Client: The target is antibiotic biosynthesis monooxygenase: MAAFVQIIEYRTSKPDEVAALTEEFRKAREAAGDGEAPVRATTGQDRDDPGRFLSIVEFASYEAAMENSNRADTTEFAQKMMALCDGETKFHNLDVTQSMEYTR

The starting nanobody, numbered sequentially along its chain: QLQLVESGGGLVQAGGSLRLSCTASGFPFYMGWFRQGPGKEREFVASIFWNFNQTYYADSVKGRFTISRDNAKNTLYLQMNSLKSEDTAVYYCAKGKGLLSKDGLLYYDDVDVWGKGTRVTVSS

Structure prediction before any mutation:
Amino acid sequence: MAAFVQIIEYRTSKPDEVAALTEEFRKAREAAGDGEAPVRATTGQDRDDPGRFLSIVEFASYEAAMENSNRADTTEFAQKMMALCDGETKFHNLDVTQSMEYTR
Amino acid sequence: QLQLVESGGGLVQAGGSLRLSCTASGFPFYMGWFRQGPGKEREFVASIFWNFNQTYYADSVKGRFTISRDNAKNTLYLQMNSLKSEDTAVYYCAKGKGLLSKDGLLYYDDVDVWGKGTRVTVSS
């Protein structure tokens, strides 16, 4: 399914604003129904460091991730997100080497 | 192993233009250009973060230099216009570790791969 995963680590003191922005973006993208989109996106708050969040974004391929990255709406979203973040943001770009599902 | 190979350097008169190229053996997400003038430390020139196609420039080159990339050719470019004698330097292609600062600058300590460099000489 997903062959490429992007993990984004960031800090924010405004998690509700981040969540609202992210949901607004997702809804707009779904309504447009065009182009490549992530297969799944999951965001978690670090239990040991509550100001830190990780977003795990799954794509069908590296090429799909690049197409998504080149869209103007992605650029605009990223700029708004960075304005809500504190300090540096870490990006991990991963080719999937193993994927397992557990049914129980 | 990632390799970065620069080309396009040369001798040019002040006011002229050059385009530098950097071919990557992979396609890193965070790349940039640094330069080192005679007797100076290596300094940031420009960077591009492909995740949102964002570019950043040192103040000394804003409006004169343009960083861009061609994904199909795995090639990073630096278009240098209105060149000045103070632009004389060895120019280095660089790959960052994936840390994006809020000011967009690719700091020296965040570079993990350097190219060999290409020399640019601007004559008056």

Consultant: Every structure and change in binding here is a prediction rather than a measurement.

Client: Binder N51 hydrogen-bonds to target Q6, makes a backbone hydrogen bond with S69 and rests on F91. Does N51L make this a better binder?

Consultant: No, a worse one by prediction. The mutant cannot be placed reliably on the target. Leucine cannot replace the amide's hydrogen bond, which may explain the loss.

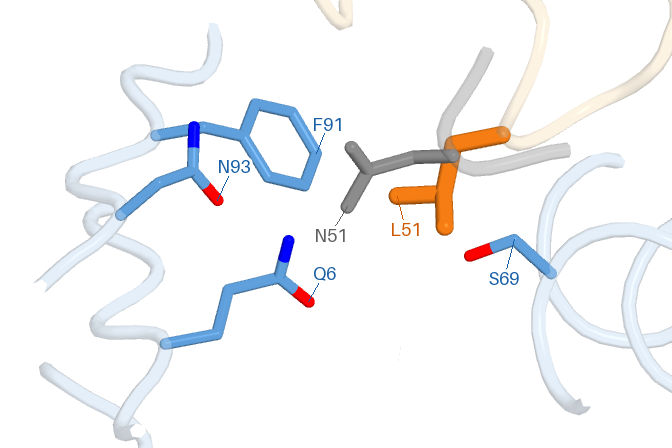
N51L is shown near target Q6, S69 and F91, with the old side chain gray, the new one orange and target residues blue. These views use one predicted model apiece and draw its polar contacts as dashes; the text goes by what most predictions agree on, which may be fewer bonds.

Client: Binder F49 also lies against target F91. Does F49I impair binding?

Consultant: Yes, predicted binding is impaired, and no dependable binding mode emerges. Isoleucine probably cannot reproduce the contact between two aromatic rings.

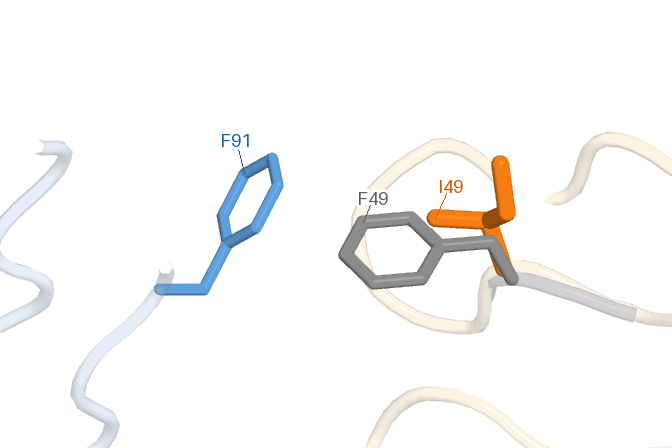
F49I is shown beside target F91.

Client: Binder G98 pairs its backbone with that of target F91, the residue F49 touches. How does F49N with G98A stack up against the parent sequence?

Consultant: Behind it in predicted binding, with its placement uncertain. Losing the ring is again a plausible cause, though alanine's effect cannot be separated.

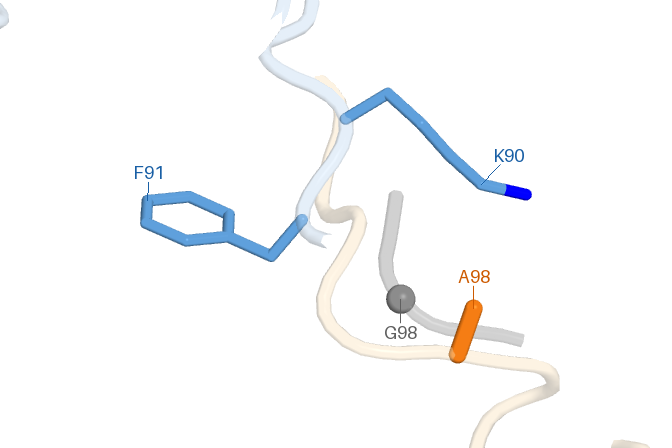
G98A is overlaid on the parent's pose near target K90 and F91.

Client: Binder F29 touches target F4, Y62 and N93, while W50 touches M66 and S69. Do F29M and W50L together improve or worsen binding?

Consultant: Neither; the prediction looks neutral. M29 meets target M66 and N93, L50 makes a backbone hydrogen bond with S69, and binder F27 leaves M66. This patch seems to tolerate other hydrophobic side chains. The parent sequence stays.

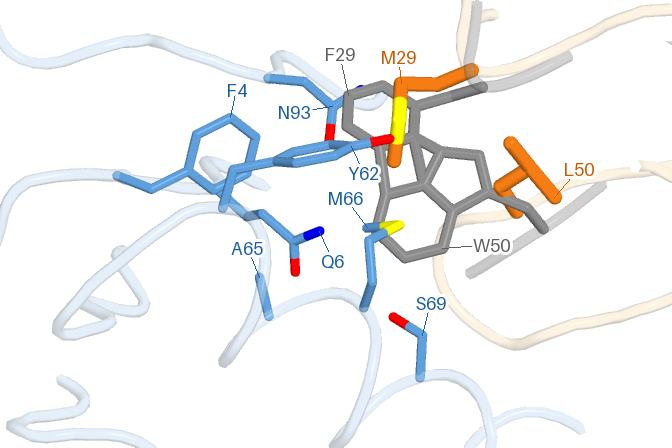
F29M and W50L are shown among target F4, Y62, M66, S69 and N93.

Client: Binder W50 sits on target M66 and S69, and L99 on K90. Do W50F and L99I make a better binder?

Consultant: Yes, they are predicted to, and both enter the parent sequence. F50 keeps target M66, I99 shifts to E88, and binder F27 loses M66. The new shapes may fit better, but the contacts don't clearly explain the gain.

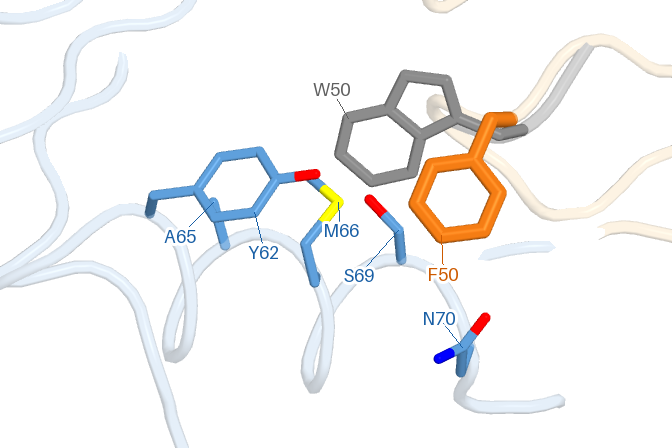
W50F is shown near target M66 and S69.

Client: Binder F29 now touches target F4, Y62, M66 and N93; N51 meets S69, F91 and N93; and N53 only grazes S69, N70 and T75. Do F29S, N51M and N53Y impair binding?

Consultant: Yes, predicted binding is severely impaired, with no trustworthy pose. Removing both aromatic packing and a hydrogen-bonding amide could be responsible, as could the added tyrosine.

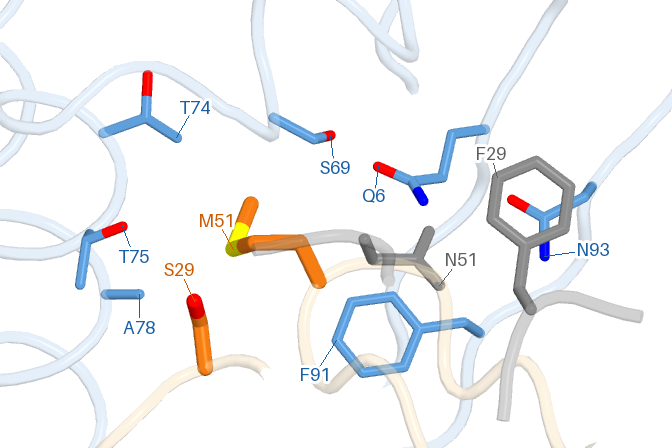
N51M and F29S are shown with target Q6, S69, F91 and N93.

Client: Binder F52 contacts target T74, A78 and F91, with a backbone hydrogen bond to T75, while S101 skims M82 and E88. How does F52P with S101D compare with the parent sequence?

Consultant: Far behind it in modelled binding, and its position is unresolved. Proline may disrupt both packing and loop shape, and aspartate may repel target E88.

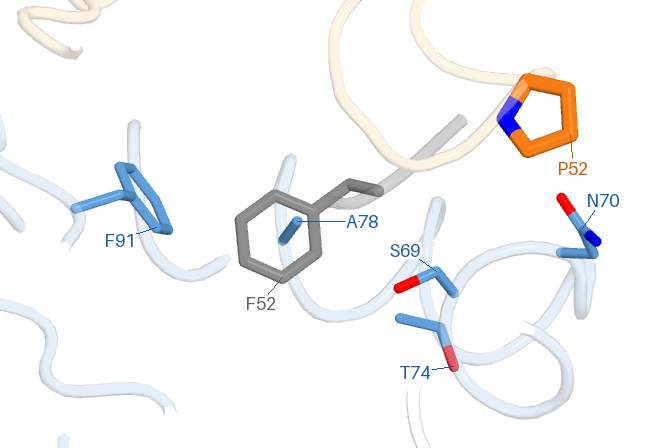
F52P is overlaid on the parent's pose near target T74, A78 and F91.

Client: Binder Q54 hardly reaches target Q79. Can you tell me whether Q54F improves or worsens binding?

Consultant: It improves predicted binding and joins the parent sequence. F54 lies along the target helix at T75, A78, Q79 and M82. Covering that surface apparently outweighs a lost backbone hydrogen bond between binder K97 and target K90.

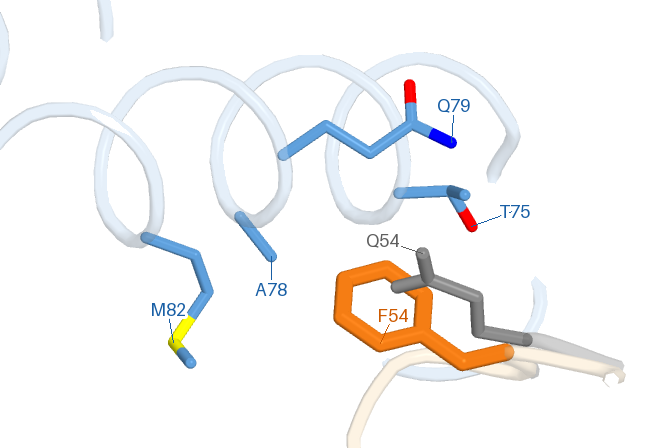
Q54F is shown against target T75, A78, Q79 and M82.

Client: Binder G98 pairs with the backbone of target F91, and D110 has no consistent contact. Do G98D and D110Y make a better binder?

Consultant: Yes, by prediction, and both carry forward. D98 keeps the backbone pairing and adds packing against target F91, while Y110 rests on E88 and hydrogen-bonds to it. Both mutations add contacts, so either could contribute.

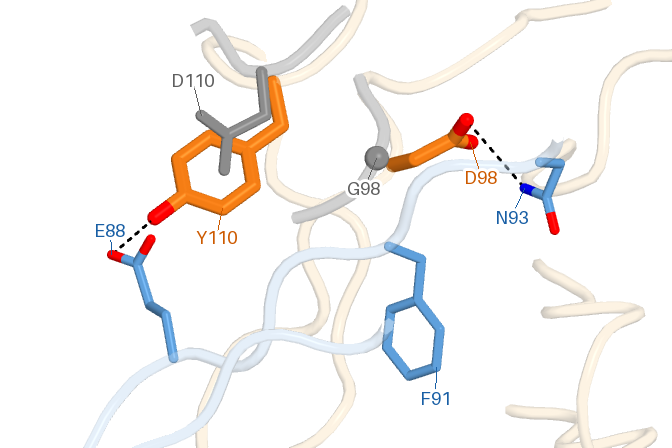
G98D and D110Y are shown with target E88, F91 and N93.

Client: Binder F27 touches target Y62, N51 meets S69, F91 and N93, and D98 holds F91. Do F27R, N51Q and D98N impair binding?

Consultant: No, computed binding improves, making this the parent sequence. R27 and N98 keep their predecessors' contacts. Q51 trades a hydrogen bond with target N93 for bonding and packing with Q6, so its extra reach may help, though it isn't tested alone. Binder R69 loses its bond to target Y62, and binder K102 its contact with G87.

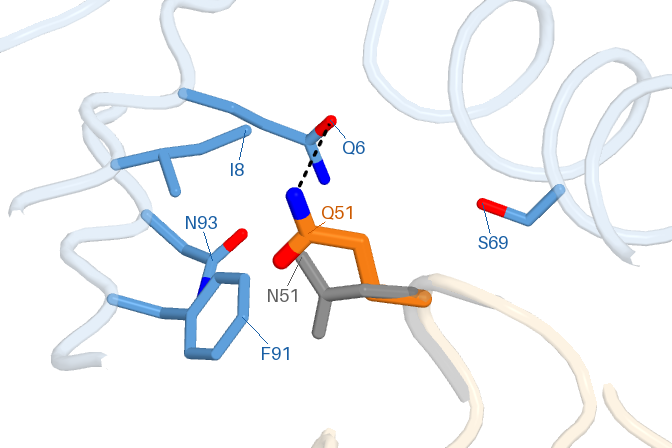
N51Q is shown near target Q6, S69, F91 and N93.

Client: Binder Q51 engages target Q6, S69 and F91, and N98 also engages F91. How does Q51N with N98G stack up against the parent sequence?

Consultant: Behind it in predicted binding. The backbone hydrogen bonds survive, but N51 bonds to target N93 instead of Q6, and neither position packs against F91. The smaller residues probably leave that strand less well covered.

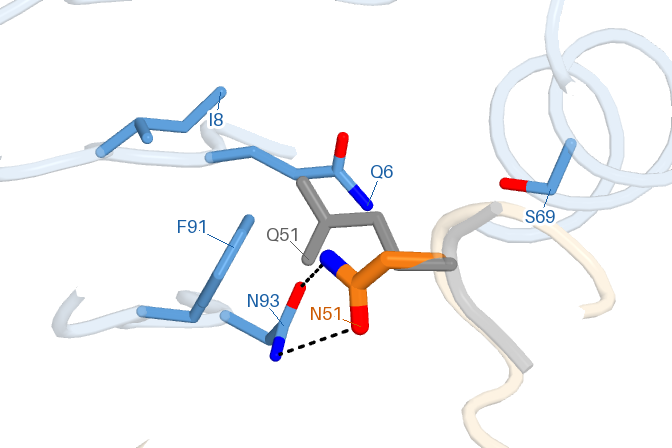
Q51N is shown near target Q6, S69, F91 and N93.

Client: Binder F49 and N98 both touch target F91, and Y110 bonds to E88. Do F49V, N98T and Y110E improve or worsen binding?

Consultant: They greatly worsen predicted binding. T98 still holds target F91, but V49 has no lasting contact, and E110 puts a negative charge beside E88. Binder F29 also leaves target F4, Y62 and M66 for F91. Lost packing and charge repulsion are the likely causes.

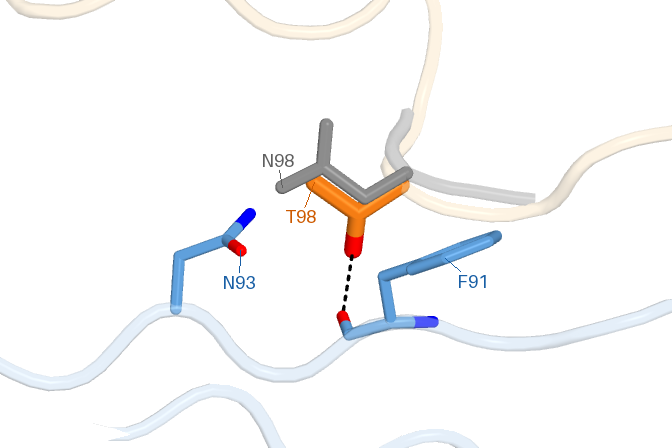
N98T is shown beside target F91 and N93.

Client: Binder R27 touches target Y62, F50 now just brushes S69, and K102 hydrogen-bonds to the backbone of M82 and C85. Do R27E, F50E and K102N make a better binder?

Consultant: No, a worse one is predicted. E27 scarcely reaches target Y62, E50 meets M66, and N102 moves to G87. Packing shifts elsewhere too, with losses at target F4 and Q6 and gains at S69 and T74. Losing lysine's grip on the helix end may matter, as may the added acids.

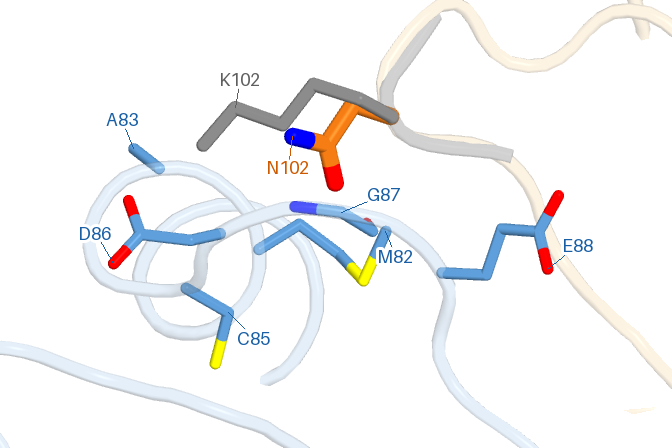
K102N is shown near target M82, C85 and G87.

Client: Binder F54 covers target T75, A78, Q79 and M82, and Y110 bonds to E88. Do F54M and Y110E impair binding?

Consultant: Yes, modelled binding is impaired. M54 retains only target M82, and E110 faces the like charge of E88. Both plausibly cost something.

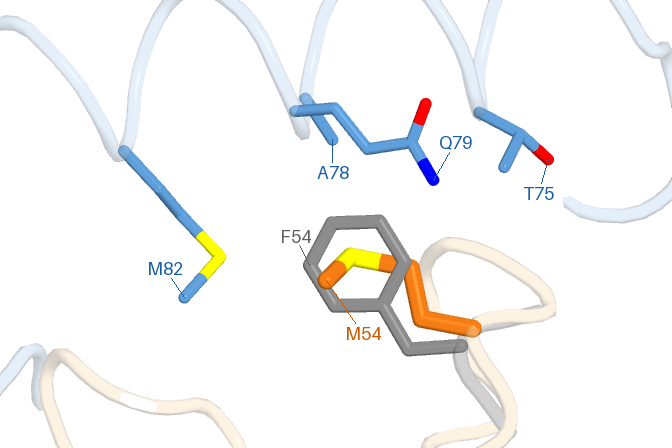
F54M is shown against target T75, A78, Q79 and M82.

Client: Binder I99 and Y110 both contact target E88. How does I99Y with Y110W compare with the parent sequence?

Consultant: Far behind it in predicted binding. Y99 turns to target K90, W110 touches E88 without a hydrogen bond, and binder K102 loses its bond to target M82. The larger rings may fit poorly around this target loop.

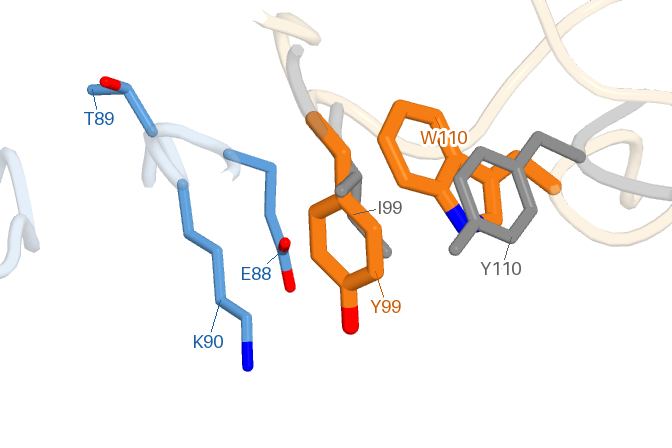
I99Y and Y110W are shown with target E88, T89 and K90.

Client: Binder Q51 bonds to target Q6 and S69 and touches F91, while I99 rests on E88. Do Q51F and I99L improve or worsen binding?

Consultant: They worsen it in the prediction. F51 contacts target Q6, F91 and N93 and keeps the S69 backbone bond, but loses the hydrogen bond to Q6. L99 moves to target K90, and binder Y110 stops packing against E88. A polar side chain seems preferable at 51, though I99L may share the blame.

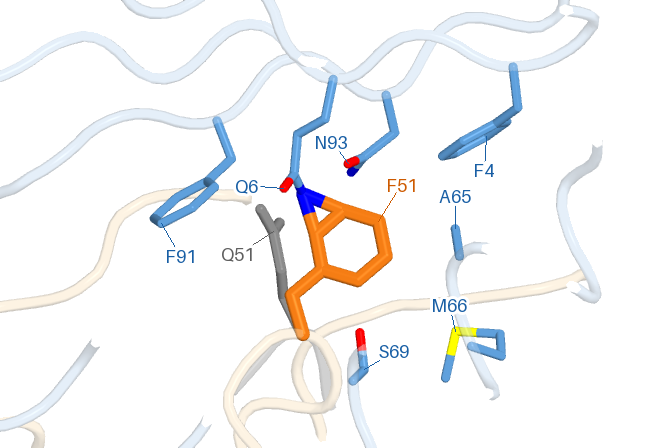
Q51F is shown among target Q6, S69, F91 and N93.

Client: Which sequence ranks highest overall?

Consultant: The one carrying F27R, W50F, N51Q, Q54F, G98N, L99I and D110Y, which has a confidently modelled interface and is predicted to bind far better than the start: QLQLVESGGGLVQAGGSLRLSCTASGRPFYMGWFRQGPGKEREFVASIFFQFNFTYYADSVKGRFTISRDNAKNTLYLQMNSLKSEDTAVYYCAKGKNILSKDGLLYYDYVDVWGKGTRVTVSS

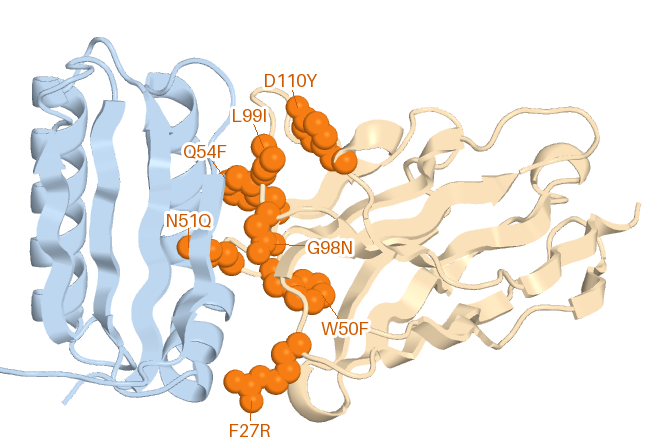
The final complex shows the target in pale blue and the binder in pale orange, with side chains that differ from the start as orange spheres.

Client: What does this target want from a binder?

Consultant: The predictions favor surrounding target F91 with binder F49, F52 and L100, while the backbones of N98 and L100 pair with target F91 and T89. They favor phenylalanine at binder 54 against the helix, the one gain traced to a single mutation, and a hydrophobic side chain at 29.

Among polar contacts, they favor glutamine at 51 for target Q6, lysine at 102 for the backbone of M82 and C85, and tyrosine at 110 for E88, with isoleucine at 99 alongside, although these preferences come from combined mutations. They disfavor losing the ring at 49 or putting a hydrophobic residue at 51 and, less certainly, proline at 52, an acid at 110, or bulkier rings at 99 and 110 together.